Engineer: The target is an OmpA-like domain-containing protein from Pseudomonas.

Target sequence: MRLDSLSLFGTGSARLKPGSTKVLVNALVGIKAQPGWLIVIAGHTDATGDAGHNVQLSRARAAAVHEWMRHMGDIPDSCFAVQGFGASQPVASNDTEAGRAANRRVDIRLVPEVGACVLPTPGPDVQPPVAFRDIHVLREGASHGNSGLSVAER

Starting minibinder: QTERDELFEFFSRAMPGFRGLTFHDDGTVTLTYSTDGETWDEETWSFTELIEVRDALLAFRRRR

Here is the predicted structure of the unmutated complex.
Amino acid sequence: MRLDSLSLFGTGSARLKPGSTKVLVNALVGIKAQPGWLIVIAGHTDATGDAGHNVQLSRARAAAVHEWMRHMGDIPDSCFAVQGFGASQPVASNDTEAGRAANRRVDIRLVPEVGACVLPTPGPDVQPPVAFRDIHVLREGASHGNSGLSVAER
Amino acid sequence: QTERDELFEFFSRAMPGFRGLTFHDDGTVTLTYSTDGETWDEETWSFTELIEVRDALLAFRRRR
């Protein structure tokens, strides 16, 4: 599976940009997390710019995709490997813009690996079904709150 | 309502840097989040699209 870096990141950036969520959801649902298989996320650049920087950028891009999938898919870290290759593994010519665009990618593949992907068994959700008191009134100061509603802060 | 609360609950637990959902009169929902803790971004979805995204992710998590 190949993801176009332009759909996920801005130029020279490893920060997932707005609109990337739909692309990543479509990629994630096409993957299986299963014991003995590693989800390998590999970043790549075109051949422009500094080679050492391109390795770092490609790795950071792969890591960003990895963290997104780990959280949004609730997949154990043991199911993943993250690699950054910079421009060292082109799939097209770096002499044309079309070829450079094809090389700016994140590849995702399943690779057999003994001991990879230790999935938790579906456990009971905490044995005591005792009703907890549910008094939750929001107080809280105004926040840049990651959990608040987007209504006016108190 | 309940569906808005369930959307909020899902993304607040699943999405790193989640900040909030804003429900608009035109049937769209703006998802606000920050991936670096210093800046934030917004994505606007139709309400139906965001429900479908949540449902696809829940289905994936059941079978992963």
């Amino acid at each position: 599976m190949r993801l176009d870096s332009l759909s996920l990141f801005g130029t020279g950036s490893a920060r997932l940009k707005p609109g990337s969520t739909k692309v990543l959801v479509n990629a994630l649902v096409g993957i299986k997390a299963q014991p003995g298989w590693l989800i390998v996320i590999a970043g790549h650049t075109d051949a422009t710019g500094d080679a050492g920087h391109n390795v770092q950028l490609s790795r950071a891009r792969a890591a960003a995709v990895h963290e997104w999938m780990r959280h949004m898919g609730d997949i154990p870290d043991s199911c993943f490997a993250v690699q950054g290759f910079g421009a060292s593994q082109p799939v097209a010519s770096n002499d044309t813009e079309a070829g450079r665009a094809a090389n700016r990618r994140v590849d995702i593949r399943l690779v057999p690996e003994v001991g990879a992907c230790v999935l938790p068994t579906p456990g009971p959700d905490v044995q005591p079904p005792v009703a907890f008191r549910d008094i939750h009134v929001l107080r809280e100061g105004a926040s840049h709150g990651n959990s608040g509603l987007s209504v006016a802060e108190r | 309502q309940t569906e808005r609360d369930e959307l909020f609950e899902f993304f607040s637990r699943a999405m790193p840097g989640f900040r909030g959902l804003t429900f608009h009169d035109d049937g769209t929902v703006t998802l606000t989040y920050s991936t670096d803790g210093e800046t934030w971004d917004e994505e606007t979805w139709s309400f139906t699209e965001l429900i479908e995204v949540r449902d696809a992710l829940l289905a994936f998590r059941r079978r992963r």

Analyst: All structures and outcomes here are computed predictions, untested by experiment.

Engineer: What happens with tyrosine in place of the binder's Glu43, in strand 3, and arginine in place of Glu49, in helix 2?

Analyst: Predicted affinity is lower, so the starting design remains the baseline. Glu43 hydrogen-bonds to the target's Thr21 and Gly19 backbone, while Glu49 pairs with its Lys22, which arginine might repel. The variant cannot be placed reliably, and neither edit can be blamed alone.

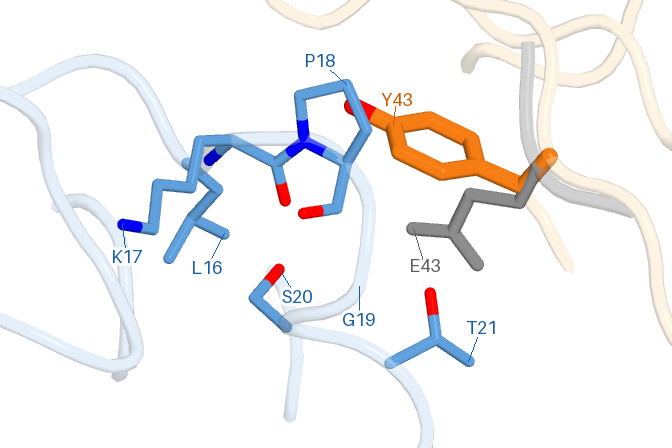
Tyrosine (orange) in place of Glu43 (gray), near target Pro18, Gly19 and Thr21 (blue). In every panel, a dashed line is a polar contact in that particular model; the text counts only contacts that most of the models share.

Engineer: And serine in place of Thr39, in a loop, with asparagine in place of the terminal Arg64?

Analyst: That scores below the baseline. Thr39 hydrogen-bonds to target Arg15, and Arg64 forms a salt bridge with target Asp74. Losing that charge may matter, but the new pose is too uncertain to tell.

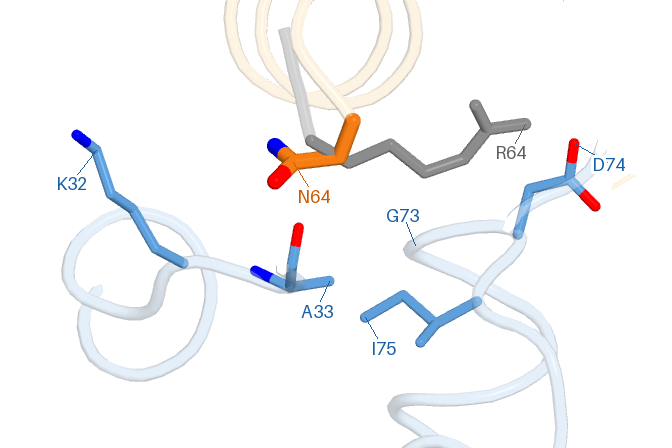
Asparagine in place of Arg64, near target Gly73, Asp74 and Ile75.

Engineer: What about glutamine in place of Thr35, in a loop?

Analyst: Predicted affinity is far higher, and this becomes the baseline. Threonine only grazes target Arg15. In a shifted pose, glutamine lies against target Arg15 and Leu16 and hydrogen-bonds to the Leu16 backbone, probably thanks to its longer reach.

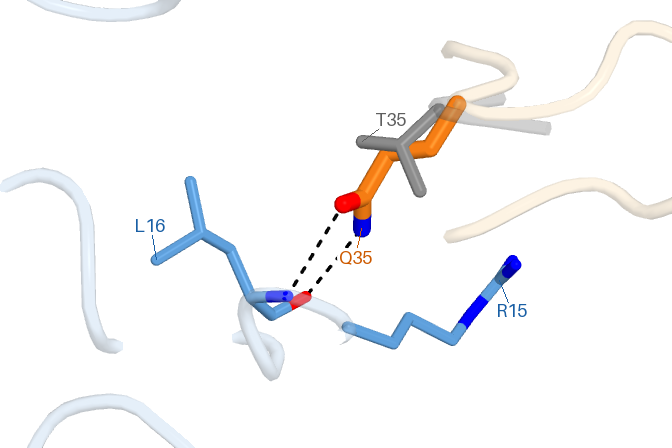
Glutamine in place of Thr35, beside target Arg15 and Leu16.

Engineer: Tyrosine in place of Phe11, in helix 1, with isoleucine in place of Val53, in helix 2?

Analyst: The pair is predicted to weaken binding. Phe11 rests against target Met72, a contact the more polar tyrosine fails to keep. Isoleucine only brushes target Lys22 and Val25, and the binder's Leu57 leaves Val25 as the pose shifts.

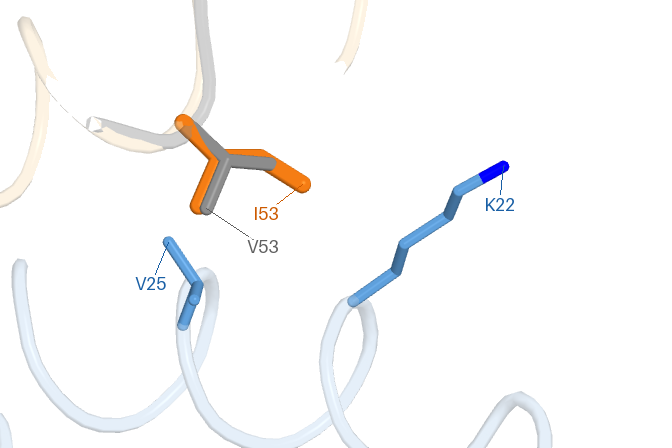
Isoleucine in place of Val53, near target Lys22 and Val25.

Engineer: How does valine in place of Arg61, in helix 2, fare?

Analyst: It scores far below the baseline. Valine still touches target Gly73 and Asp74, but lacks arginine's hydrogen bonds to the target backbone at His71 and Met72. These probably anchor the helix, since the binder moves and its Phe11 also loses Met72.

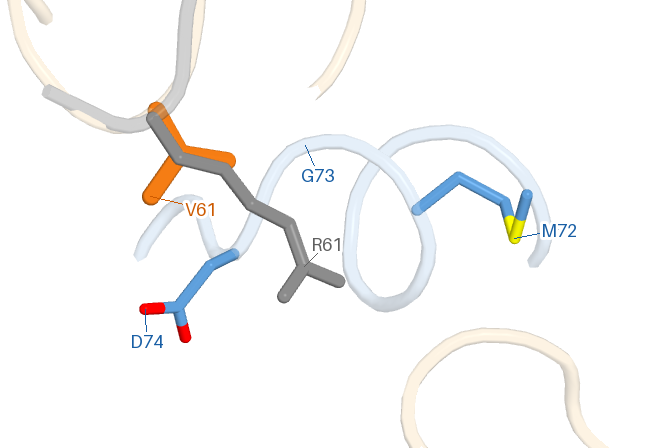
Valine in place of Arg61, near target Met72, Gly73 and Asp74.

Engineer: In helix 1, what about tryptophan in place of Phe11 and valine in place of Ala14?

Analyst: The variant is inferior by the score. Valine gains a fuller contact with target Met72, but tryptophan hardly meets it. The added bulk may nudge the binder aside, and new strand 3 contacts with target Pro18 and Gly19 apparently don't compensate.

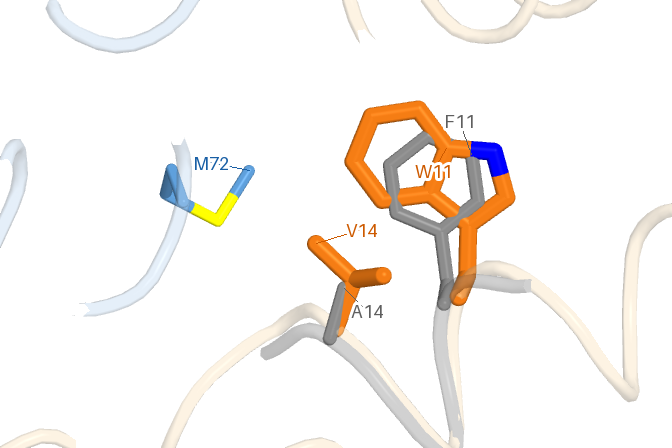
Tryptophan in place of Phe11 and valine in place of Ala14, near target Met72.

Engineer: Asparagine in place of Asp41, in strand 3?

Analyst: That is expected to reduce affinity. A salt bridge with target Arg15 gives way to contact with target Pro18. The two side chains are similar in size, so the lost charge is the likely cause.

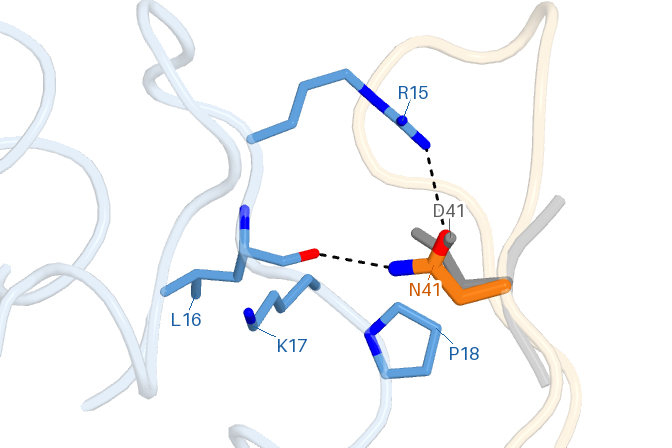
Asparagine in place of Asp41, near target Arg15 and Pro18.

Engineer: And leucine in place of Pro16, in a loop, with arginine in place of Glu43?

Analyst: Predicted affinity is far lower, and no dependable pose emerges. In the baseline, Pro16 touches target His71, while Glu43 meets target Pro18 and hydrogen-bonds to Thr21. Both variants replacing Glu43 lose ground, suggesting it matters, though neither isolates it.

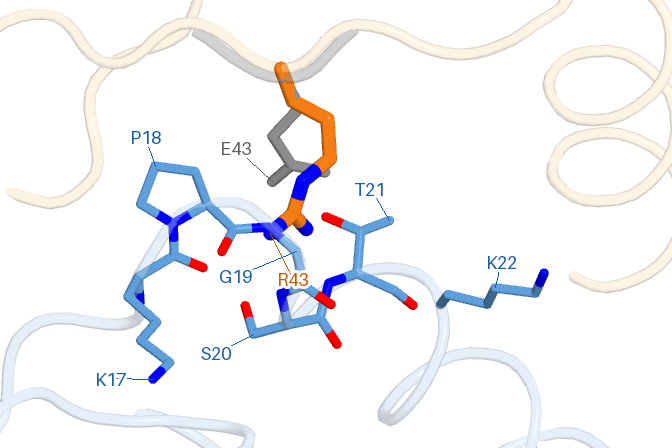
Arginine in place of Glu43, near target Pro18, Thr21 and Lys22.

Engineer: Glutamate in place of Asp36, in a loop, with aspartate in place of Glu42, in strand 3?

Analyst: Together they are predicted to weaken binding greatly. Position 36 keeps its salt bridge with target Arg15, and position 42 loses only a faint contact with target Pro18, yet the binder sits differently. Side-chain length may matter, but these contacts don't explain so large a drop.

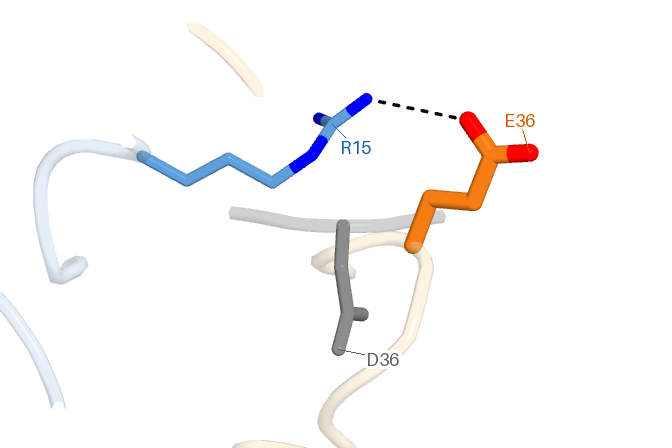
Glutamate in place of Asp36, beside target Arg15.

Engineer: What does histidine in place of Trp45, in strand 3, do?

Analyst: It scores above the baseline and is carried forward. Tryptophan lies against target Thr21 and Lys22, whereas histidine has no lasting contact, so the contacts don't explain the gain. The smaller ring may let the binder settle better.

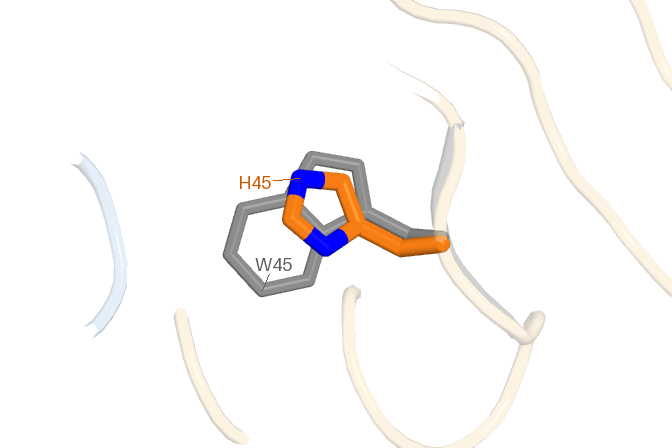
Histidine in place of Trp45, with no target residue close enough to show.

Engineer: Tyrosine in place of Phe8, in helix 1?

Analyst: Predicted affinity is about unchanged, so Phe8 stays. Its contact with target Arg139 disappears with tyrosine, suggesting that this contact contributes little.

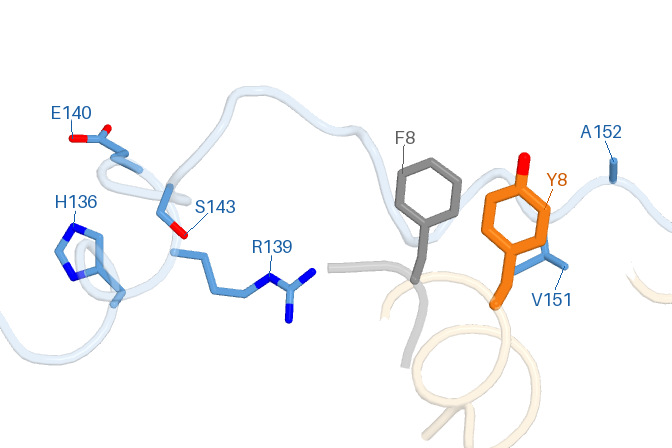
Tyrosine in place of Phe8, near target His136 and Arg139.

Engineer: Serine in place of Asp25, in a loop?

Analyst: It scores about level and isn't kept. Aspartate has no consistent partner and serine merely skims target Glu140, so little seems at stake.

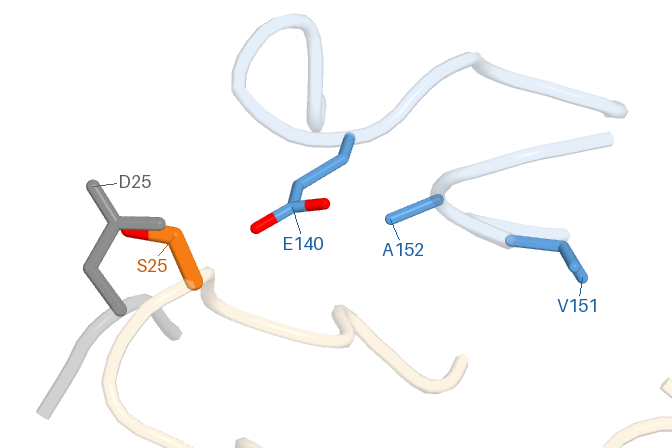
Serine in place of Asp25, near target Glu140.

Engineer: How about leucine in place of Thr39?

Analyst: The score hardly moves, and the baseline stands. Threonine hydrogen-bonds to target Arg15, while leucine leans against it and makes a hydrogen bond through its own backbone, plausibly an even trade.

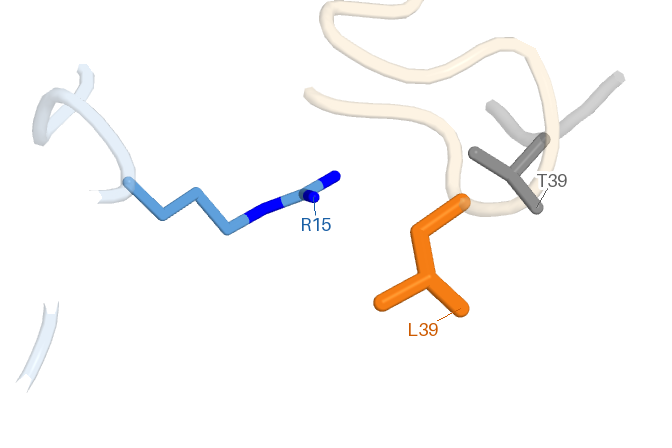
Leucine in place of Thr39, beside target Arg15.

Engineer: Leucine in place of Pro16 again, now with tyrosine in place of His24, in strand 1?

Analyst: This is expected to enhance affinity, and both edits join the baseline. Leucine keeps proline's contact with target His71. Unlike histidine, tyrosine lies along target Ala142, Ser143 and His144, and the binder's Phe23 now reaches target Leu138. That wider surface may explain the gain, though neither edit is tested alone.

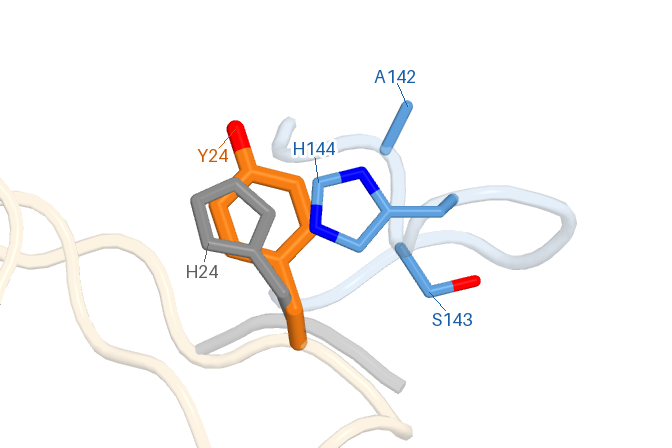
Tyrosine in place of His24, beside target Ala142, Ser143 and His144.

Engineer: Lysine in place of Arg64?

Analyst: Predicted affinity is lower. Lysine keeps a hydrogen bond to the target's Asp74 backbone, but loses the Asp74 salt bridge and the bond to the Gly73 backbone. Arginine's broad, branched tip seems to bridge these partners in a way that charge alone cannot.

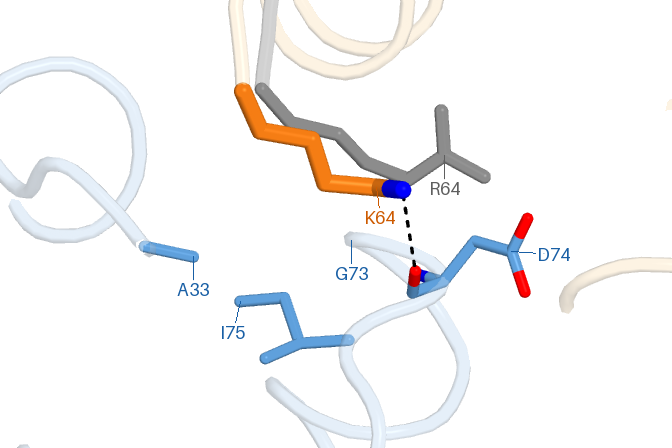
Lysine in place of Arg64, near target Gly73, Asp74 and Ile75.

Engineer: Aspartate in place of Tyr24, with glutamate in place of Asp25?

Analyst: By the score, that is inferior to the baseline. Both positions lose their contacts along target Ala142 to His144, and the binder's Phe8 and Phe23 leave target Leu138. Removing the aromatic ring plausibly loosens this patch, though the other edit may contribute.

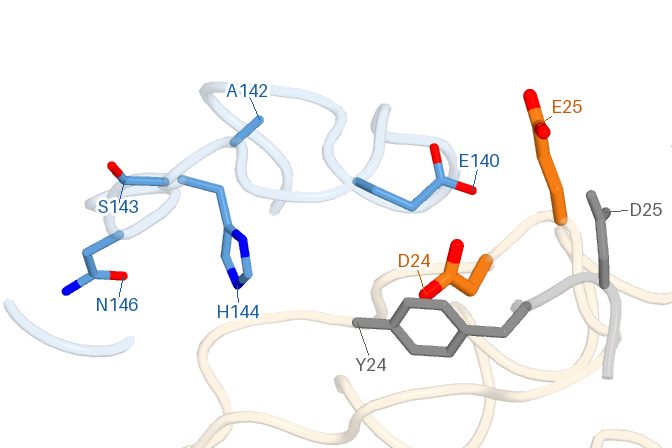
Aspartate in place of Tyr24 and glutamate in place of Asp25, near target Ala142, Ser143 and His144.

Engineer: Which design is best overall?

Analyst: The one carrying Leu16, Tyr24, Gln35 and His45. Its predicted affinity is far higher than the starting design's, and its interface is modelled with confidence.

Final sequence: QTERDELFEFFSRAMLGFRGLTFYDDGTVTLTYSQDGETWDEETHSFTELIEVRDALLAFRRRR

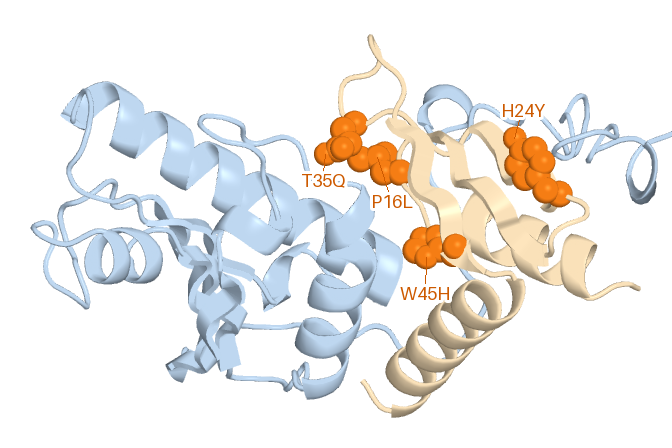
The final complex, with the target pale blue, the binder pale orange and the changed side chains as orange spheres.

Engineer: What does this target want from a binder?

Analyst: The predictions favor acidic and polar side chains around target Arg15: Asp36 and Asp41 for salt bridges, and Gln35 to reach the neighboring backbone. They also favor keeping Glu43 and Glu49 opposite target Thr21 and Lys22, and arginines at binder positions 61 and 64 to hydrogen-bond along target His71 to Asp74.

Nonpolar contact comes from Phe11, Met15 and Leu57 around target Met72, and from Phe60 against target Leu28, Val29 and Ile75, though only Phe11 is varied here. The aromatic Phe8, Phe23 and Tyr24 extend the interface across target His136 to His144.

The predictions disfavor neutralizing Asp41, shortening either arginine and keeping tryptophan at position 45. Less certainly, because the evidence comes from paired edits, they argue against enlarging Phe11, replacing Glu43 or Tyr24, and swapping the acids at positions 36 and 42.